Engineer: The target is an aldehyde-activating protein from Bacteroidota.

Target sequence: MNLEKCKCQNLPIDYSNFDSENFVGIDKTNGRFGEVTIRHCKNCNSFWIRYFVEYESFSESGRWFTGIIKENDIKEITPENSVEYIRSLDWYFYGGSYFRTTGKKGHGRVRVDL

Starting minibinder sequence: MTKEEIIRILEAIEPHLSPEGKEILELLRQGRYEEALKAYRRMRQQVDEGGGYAFFASPTEIVGNFILFVLIRRLRRILDQ

Backbone model:
Amino acid sequence: MNLEKCKCQNLPIDYSNFDSENFVGIDKTNGRFGEVTIRHCKNCNSFWIRYFVEYESFSESGRWFTGIIKENDIKEITPENSVEYIRSLDWYFYGGSYFRTTGKKGHGRVRVDL
Amino acid sequence: MTKEEIIRILEAIEPHLSPEGKEILELLRQGRYEEALKAYRRMRQQVDEGGGYAFFASPTEIVGNFILFVLIRRLRRILDQ
Repeated sequence: MNLEKCKCQNLPIDYSNFDSENFVGIDKTNGRFGEVTIRHCKNCNSFWIRYFVEYESFSESGRWFTGIIKENDIKEITPENSVEYIRSLDWYFYGGSYFRTTGKKGHGRVRVDL
Repeated sequence: MTKEEIIRILEAIEPHLSPEGKEILELLRQGRYEEALKAYRRMRQQVDEGGGYAFFASPTEIVGNFILFVLIRRLRRILDQ
């Protein structure tokens, strides 16, 4: 059997599982202003990429995506490659007013554009 | 819009900010912009991933802090120029 998954993989996400945050930067691709961070889980030592975007002109446009960064990929993450990185994961969590959820598991297309 | 204008707007609505929003404003007043932005990101994550509007004590705090969220993202744009 594989190891039991960490509490940080439970929905809704418990922000207290994360003891540090590194701000990677802003993804300006296609005019987006996506905030990219990497968070560290104090329980299992996994690192999680997080992408957040919202559009001031549109109500309920806020959305976030987060997934576990594969070993050795942390230093390769940039604001501009972050969406494709998340898309390539077997799964990620997403939520926000745009999706009308505080968290769901997903895969594939990361819906960051209007 | 300028950094100074953002701070002045936040000062005008300070009574309507949550304690977390007031702390962010104080950091901005001290010119500690990156620390203010970090505090903003932490609060935004808590709201977005868990509490939603229930994170705030009142409708007034919801409105005030969402204005703060808009203004802080504008501040990030200014700082990235």

Analyst: All structures and effects on binding are computed estimates, untested by experiment.

Engineer: How do the binder mutations p.Gln45Met and p.Arg76Ile together affect binding?

Analyst: Favourably: predicted binding improves, and this design becomes the baseline. In helix 3, Met45 gives up glutamine's hydrogen bond to target Arg39 but still lies against Arg39 and Arg50, adding Tyr15 and Thr37. In helix 4, Ile76 keeps target Ile26 and loses Phe23 and Phe33. Methionine's broader packing may help, but neither mutation can be credited alone.

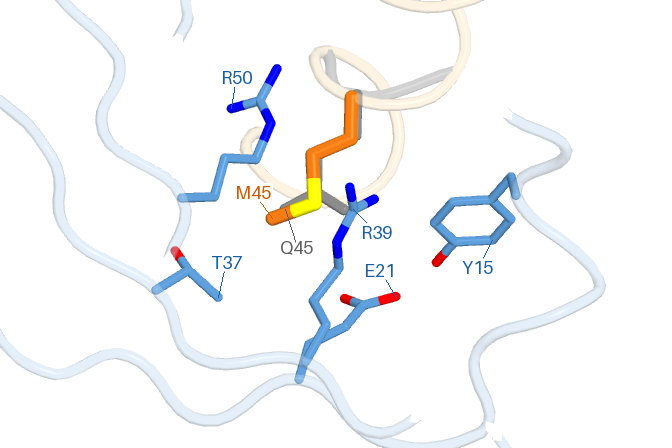
Binder p.Gln45Met, with the old side chain gray, the new one orange, and target residues including Tyr15, Arg39 and Arg50 blue. In every panel, a dashed line is a polar contact in that particular model; the text follows the consensus of the predictions, so the two can differ.

Engineer: Does the p.Gly50Gln variant hold the target more tightly?

Analyst: Seemingly not; its predicted grip stays similar. The loop glycine only grazes target Pro12 and Ile13, whereas glutamine hydrogen-bonds to Asp14 and rests against Tyr15. These additions bring no evident benefit, so the baseline keeps glycine.

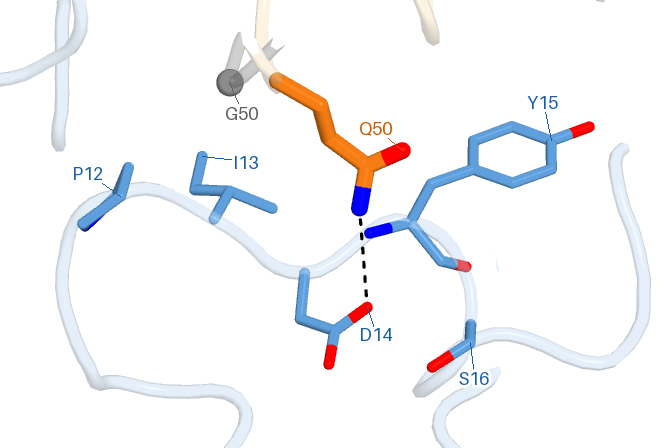
Binder p.Gly50Gln near target Asp14 and Tyr15.

Engineer: With p.Arg41Lys, does the binder still hold on as well?

Analyst: No, it is predicted to hold far less well. Lysine preserves this helix 3 contact with target Phe23 and adds a salt bridge to Glu35, while binder Arg73 loses some contacts. That doesn't clearly explain so large a drop. Arg41 stays.

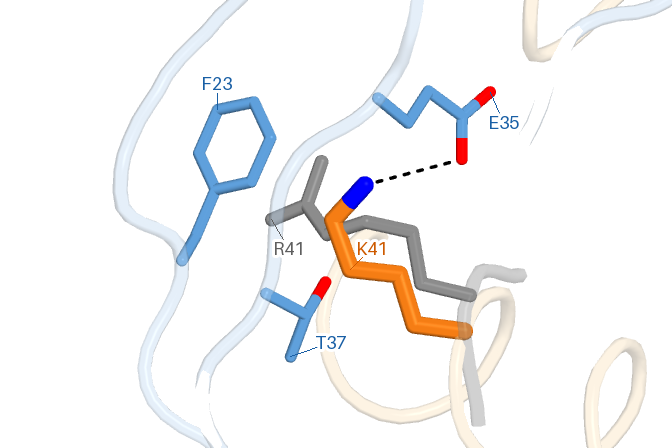
Binder p.Arg41Lys near target Phe23 and Glu35.

Engineer: Would binding be better or worse after p.Arg73Gln?

Analyst: Neither; it is expected to be similar. From helix 4, arginine forms salt bridges with target Glu35 and Glu56 and hydrogen bonds to the backbone of Arg32, Phe33 and Glu54. Glutamine just hydrogen-bonds to Glu35 and touches Glu54. Binder Arg41 gains a salt bridge to target Glu35, which may compensate. The baseline stands.

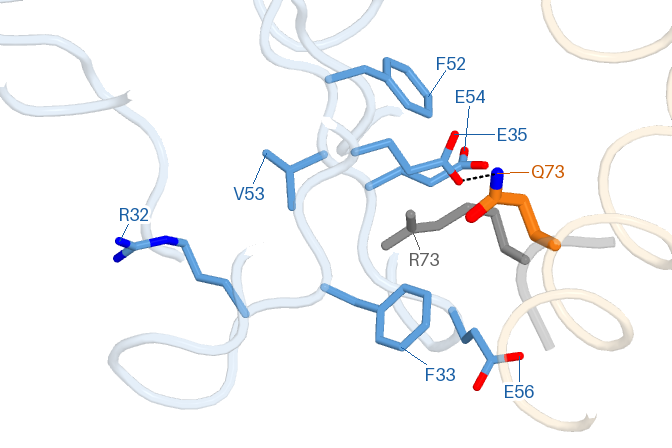
Binder p.Arg73Gln near target Glu35, Glu54 and Glu56.

Engineer: Classify p.Arg42Leu with p.Arg73Tyr: enhancing, neutral or detrimental?

Analyst: Strongly detrimental in the prediction, so neither is kept. In the baseline, Arg42 in helix 3 meets target Tyr15 and pairs with Glu21. Both mutations remove charges facing target acids, but the variant cannot be placed reliably, leaving its contacts and the cause uncertain.

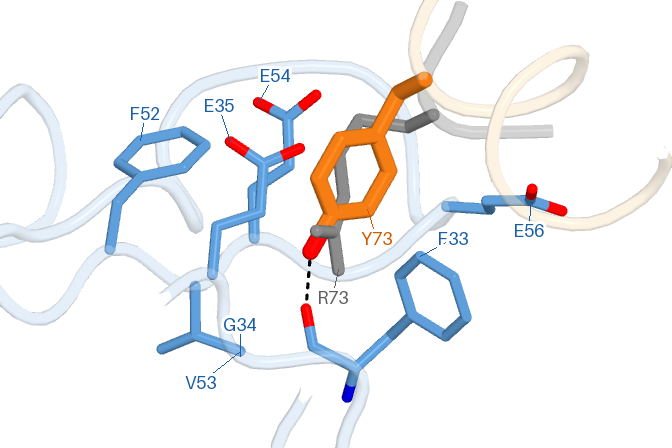
Binder p.Arg73Tyr with target Phe33, Glu35 and Glu54.

Engineer: What would you anticipate from p.Arg73Lys with p.Arg74Phe?

Analyst: A steep decline in predicted binding. Lys73 retains the salt bridge to target Glu35 but none of the backbone hydrogen bonds. Its neighbour Arg74 leans on target Glu56, whereas Phe74 finds no stable partner. Either loss could matter, and both arginines stay.

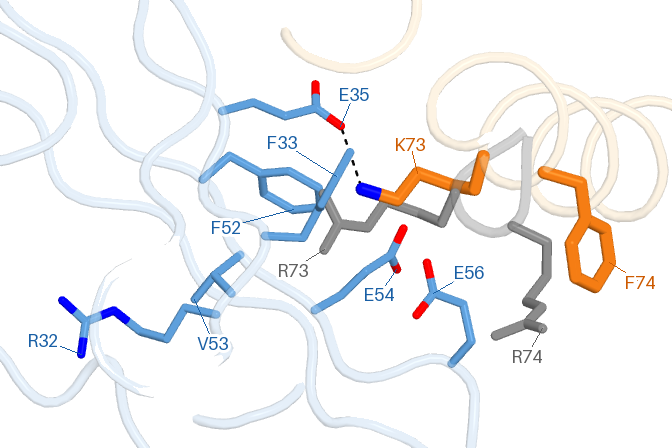
Binder p.Arg73Lys and p.Arg74Phe near target Glu35, Glu54 and Glu56.

Engineer: Characterise the effect of p.Gly50Ala with p.Arg73His.

Analyst: Very unfavourable: modelled binding suffers greatly. Ala50 only brushes target Thr102, and His73 trades arginine's polar network for glancing contact with target Phe33 and Glu54. Binder Val70 and Arg74 also lose target Glu56. The two mutations' effects can't be separated, and neither carries forward.

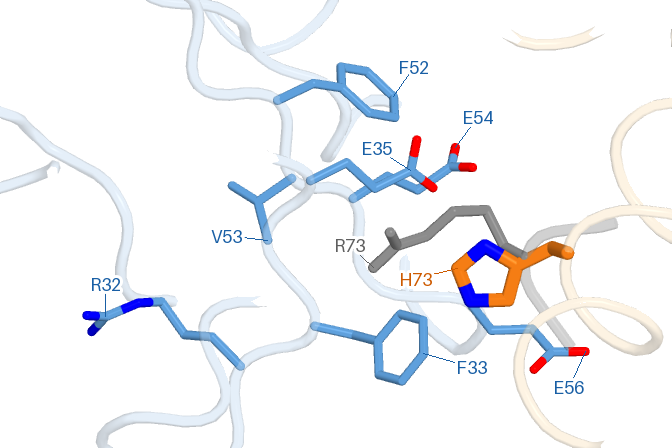
Binder p.Arg73His near target Phe33 and Glu54.

Engineer: Does p.Glu49Ile tighten the hold?

Analyst: Seemingly not; the predicted grip loosens sharply. Glu49, in helix 3, forms salt bridges with target Arg39 and Arg50 and sits against Ile13 and Trp64. Isoleucine instead meets target Phe52 and Ser97 in a shifted pose, suggesting that a short, branched hydrophobe suits the original site poorly. The baseline is unchanged.

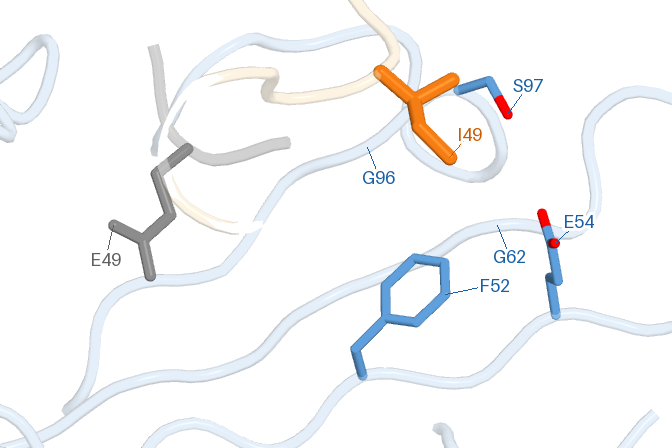
Binder p.Glu49Ile near target Phe52 and Ser97, with the old binder laid onto the new pose.

Engineer: Does the binder hold on as well with p.Asp48Asn and p.Glu49Arg?

Analyst: No, far less well by prediction, and both are dropped. Baseline Asp48, also in helix 3, makes a backbone hydrogen bond with target Trp64. Replacing two acids and adding a positive charge near target Arg39 and Arg50 could cause repulsion, but there is no dependable pose to check.

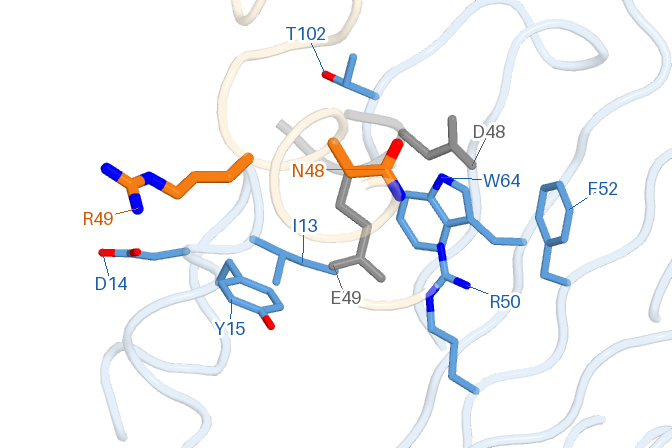
Binder p.Asp48Asn and p.Glu49Arg near target Arg50 and Trp64, with the variant laid onto the baseline pose.

Engineer: Better or worse after p.Glu49Gln?

Analyst: Much worse, the prediction says, so it isn't kept. Glutamine has nearly glutamate's shape but retains only target Ile13. Losing both salt bridges and the Trp64 contact, with nothing to replace them, is the likely cost.

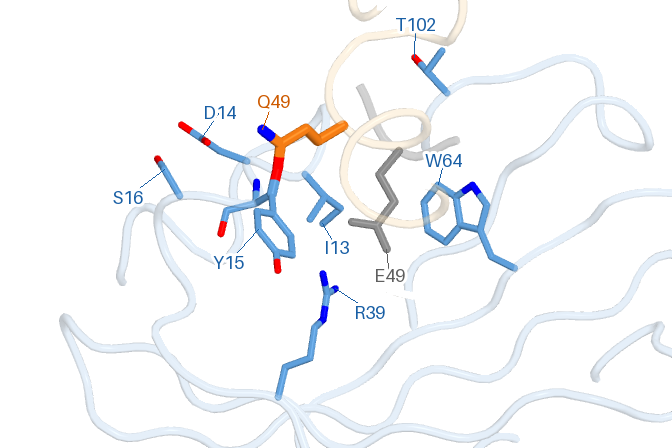
Binder p.Glu49Gln near target Ile13, Arg39 and Trp64.

Engineer: How would you classify p.Glu49Asn?

Analyst: Highly detrimental to computed affinity. Asparagine keeps target Ile13 and Trp64 and even hydrogen-bonds to the latter, but that apparently cannot repay the lost salt bridges. The baseline stands.

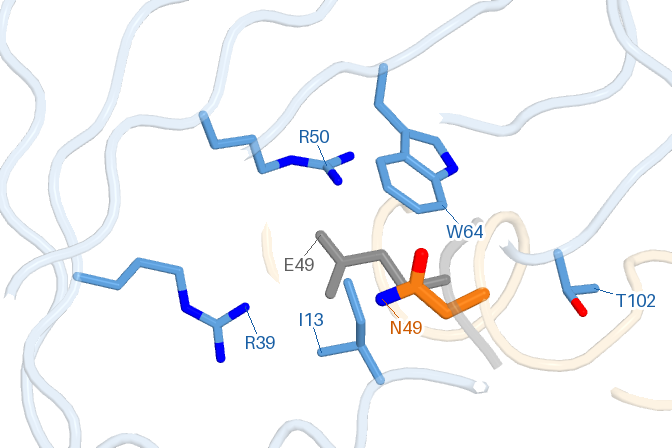
Binder p.Glu49Asn near target Ile13 and Trp64.

Engineer: What do you expect from p.Asp48Asn alone?

Analyst: A decline in modelled binding. The backbone hydrogen bond disappears, and asparagine merely skims target Arg50, Phe52 and Trp64. Aspartate pairs with that arginine in the starting design, so its charge probably helps. Asp48 stays.

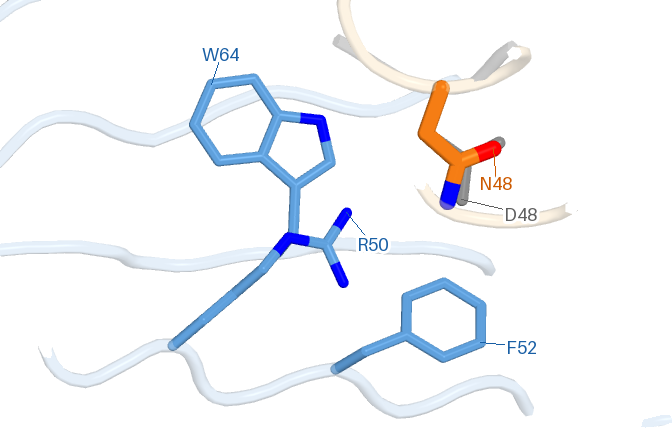
Binder p.Asp48Asn near target Arg50, Phe52 and Trp64.

Engineer: Characterise the effect of p.Val70Ile.

Analyst: Neutral: predicted binding is essentially unaltered. Valine in helix 4 rests against target Glu56, while the larger isoleucine hardly meets it, suggesting that this contact matters little. Valine remains.

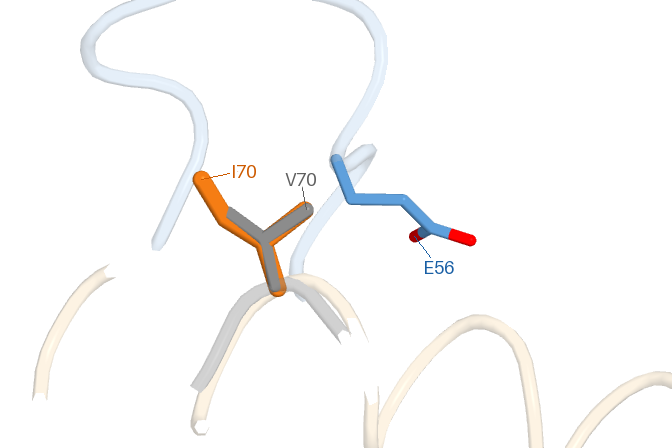
Binder p.Val70Ile near target Glu56.

Engineer: Does the p.Arg73Leu variant grip more tightly?

Analyst: Seemingly not; its computed grip loosens, so arginine stays. Leucine touches only target Glu54, and its side chain cannot hydrogen-bond. Since glutamine is tolerated here, a polar link to target Glu35 may matter more than positive charge.

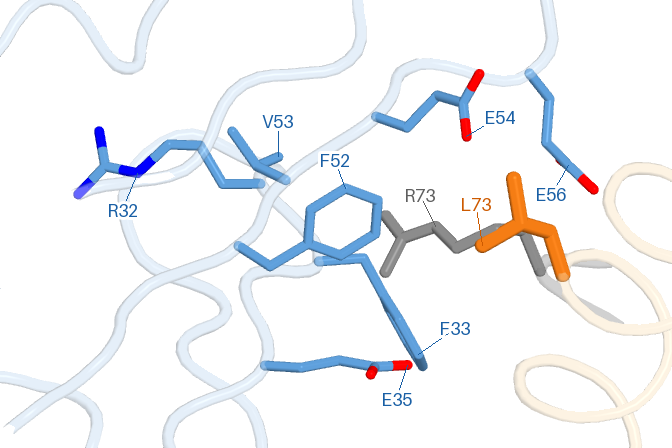
Binder p.Arg73Leu near target Glu35 and Glu54.

Engineer: Does the p.Glu49Trp variant still hold on as well?

Analyst: Yes, and even better by prediction, making it the new baseline. The salt bridges go, but tryptophan lies against target Ile13, Tyr15, Arg39, Arg50, Trp64 and Thr66, and its backbone hydrogen-bonds to that of Tyr15. A broad aromatic ring suits both hydrophobic groups and arginine's flat face, plausibly replacing charge pairing as the smaller neutral residues cannot.

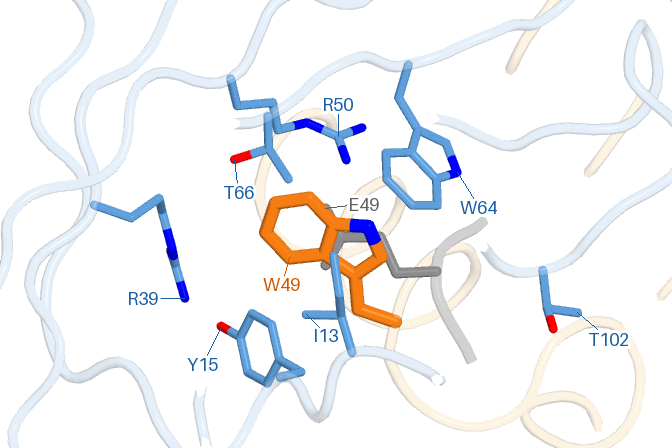
Binder p.Glu49Trp near target Ile13, Tyr15, Arg50 and Trp64.

Engineer: Would binding be better or worse after p.Arg44Met?

Analyst: Far worse, according to the prediction. Arg44, in helix 3, lies against target Phe52 and forms a salt bridge with Glu54. Methionine cannot supply that charge, a possible cause, though the variant has no trustworthy pose. Arg44 stays.

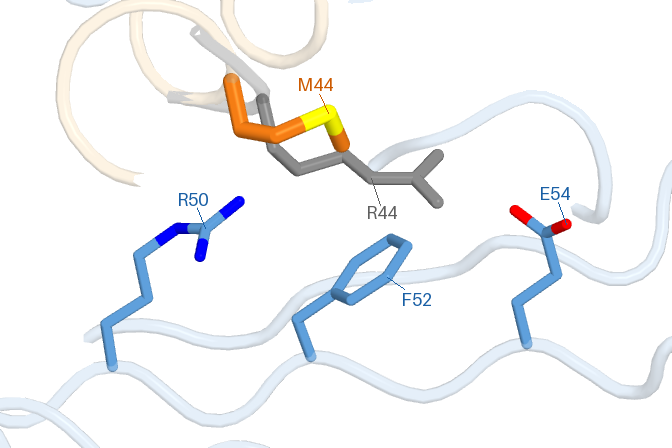
Binder p.Arg44Met with target Phe52 and Glu54.

Engineer: Is p.Asp80Tyr enhancing, neutral or detrimental?

Analyst: Enhancing for predicted affinity, and it joins the baseline. At the end of helix 4, tyrosine keeps aspartate's contacts with target Ile26 and Phe33 and the backbone hydrogen bond to Lys28, while also reaching Phe23. A ring probably suits this hydrophobic patch better than an acid. Elsewhere, binder Trp49 gains target Phe18.

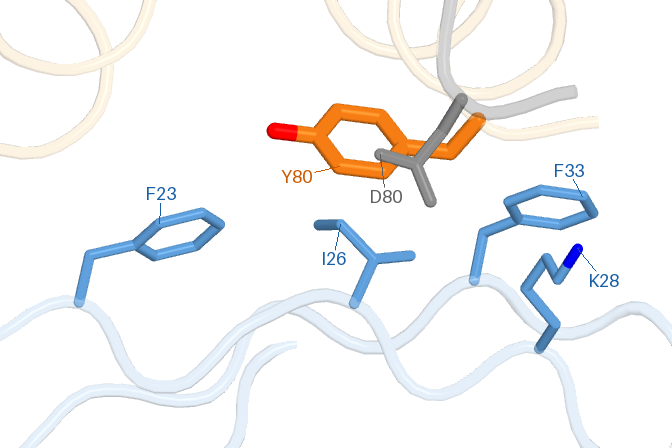
Binder p.Asp80Tyr near target Phe23, Ile26, Lys28 and Phe33.

Engineer: Which design is best overall?

Analyst: The one carrying p.Gln45Met, p.Glu49Trp, p.Arg76Ile and p.Asp80Tyr. It is predicted to bind far better than the start, with a confidently modelled interface.

Final sequence: MTKEEIIRILEAIEPHLSPEGKEILELLRQGRYEEALKAYRRMRMQVDWGGGYAFFASPTEIVGNFILFVLIRRLIRILYQ

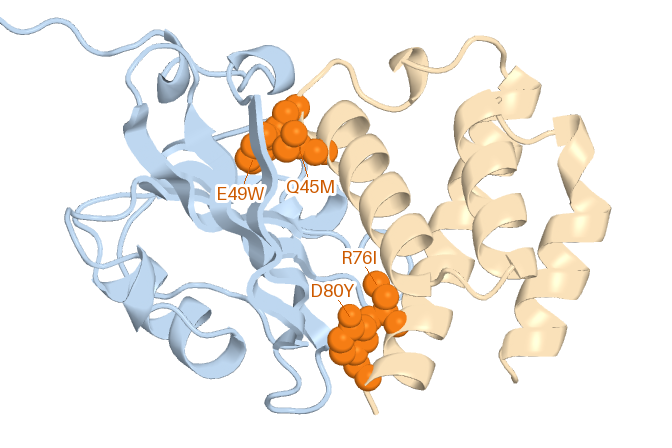
The final complex, with the target pale blue, the binder pale orange and side chains that differ from the start as orange spheres.

Engineer: What does this target want from a binder?

Analyst: The predictions favour large aromatics at two sites: binder Trp49 against target Ile13, Tyr15 and Trp64, and binder Tyr80 against target Phe23, Ile26 and Phe33. The binder's hydrophobic Met45 and Ile76 adjoin these sites, though they are supported only as a pair.

They also favour keeping complementary charges, with binder Arg41, Arg44 and Asp48 facing target Glu21, Glu54 and Arg50 respectively. At binder position 73, either arginine or glutamine serves to engage target Glu35.

In the binder, they argue against isoleucine, glutamine or asparagine at 49, methionine at 44 and leucine at 73. Even conservative swaps, lysine at 41 or asparagine at 48, are expected to weaken binding.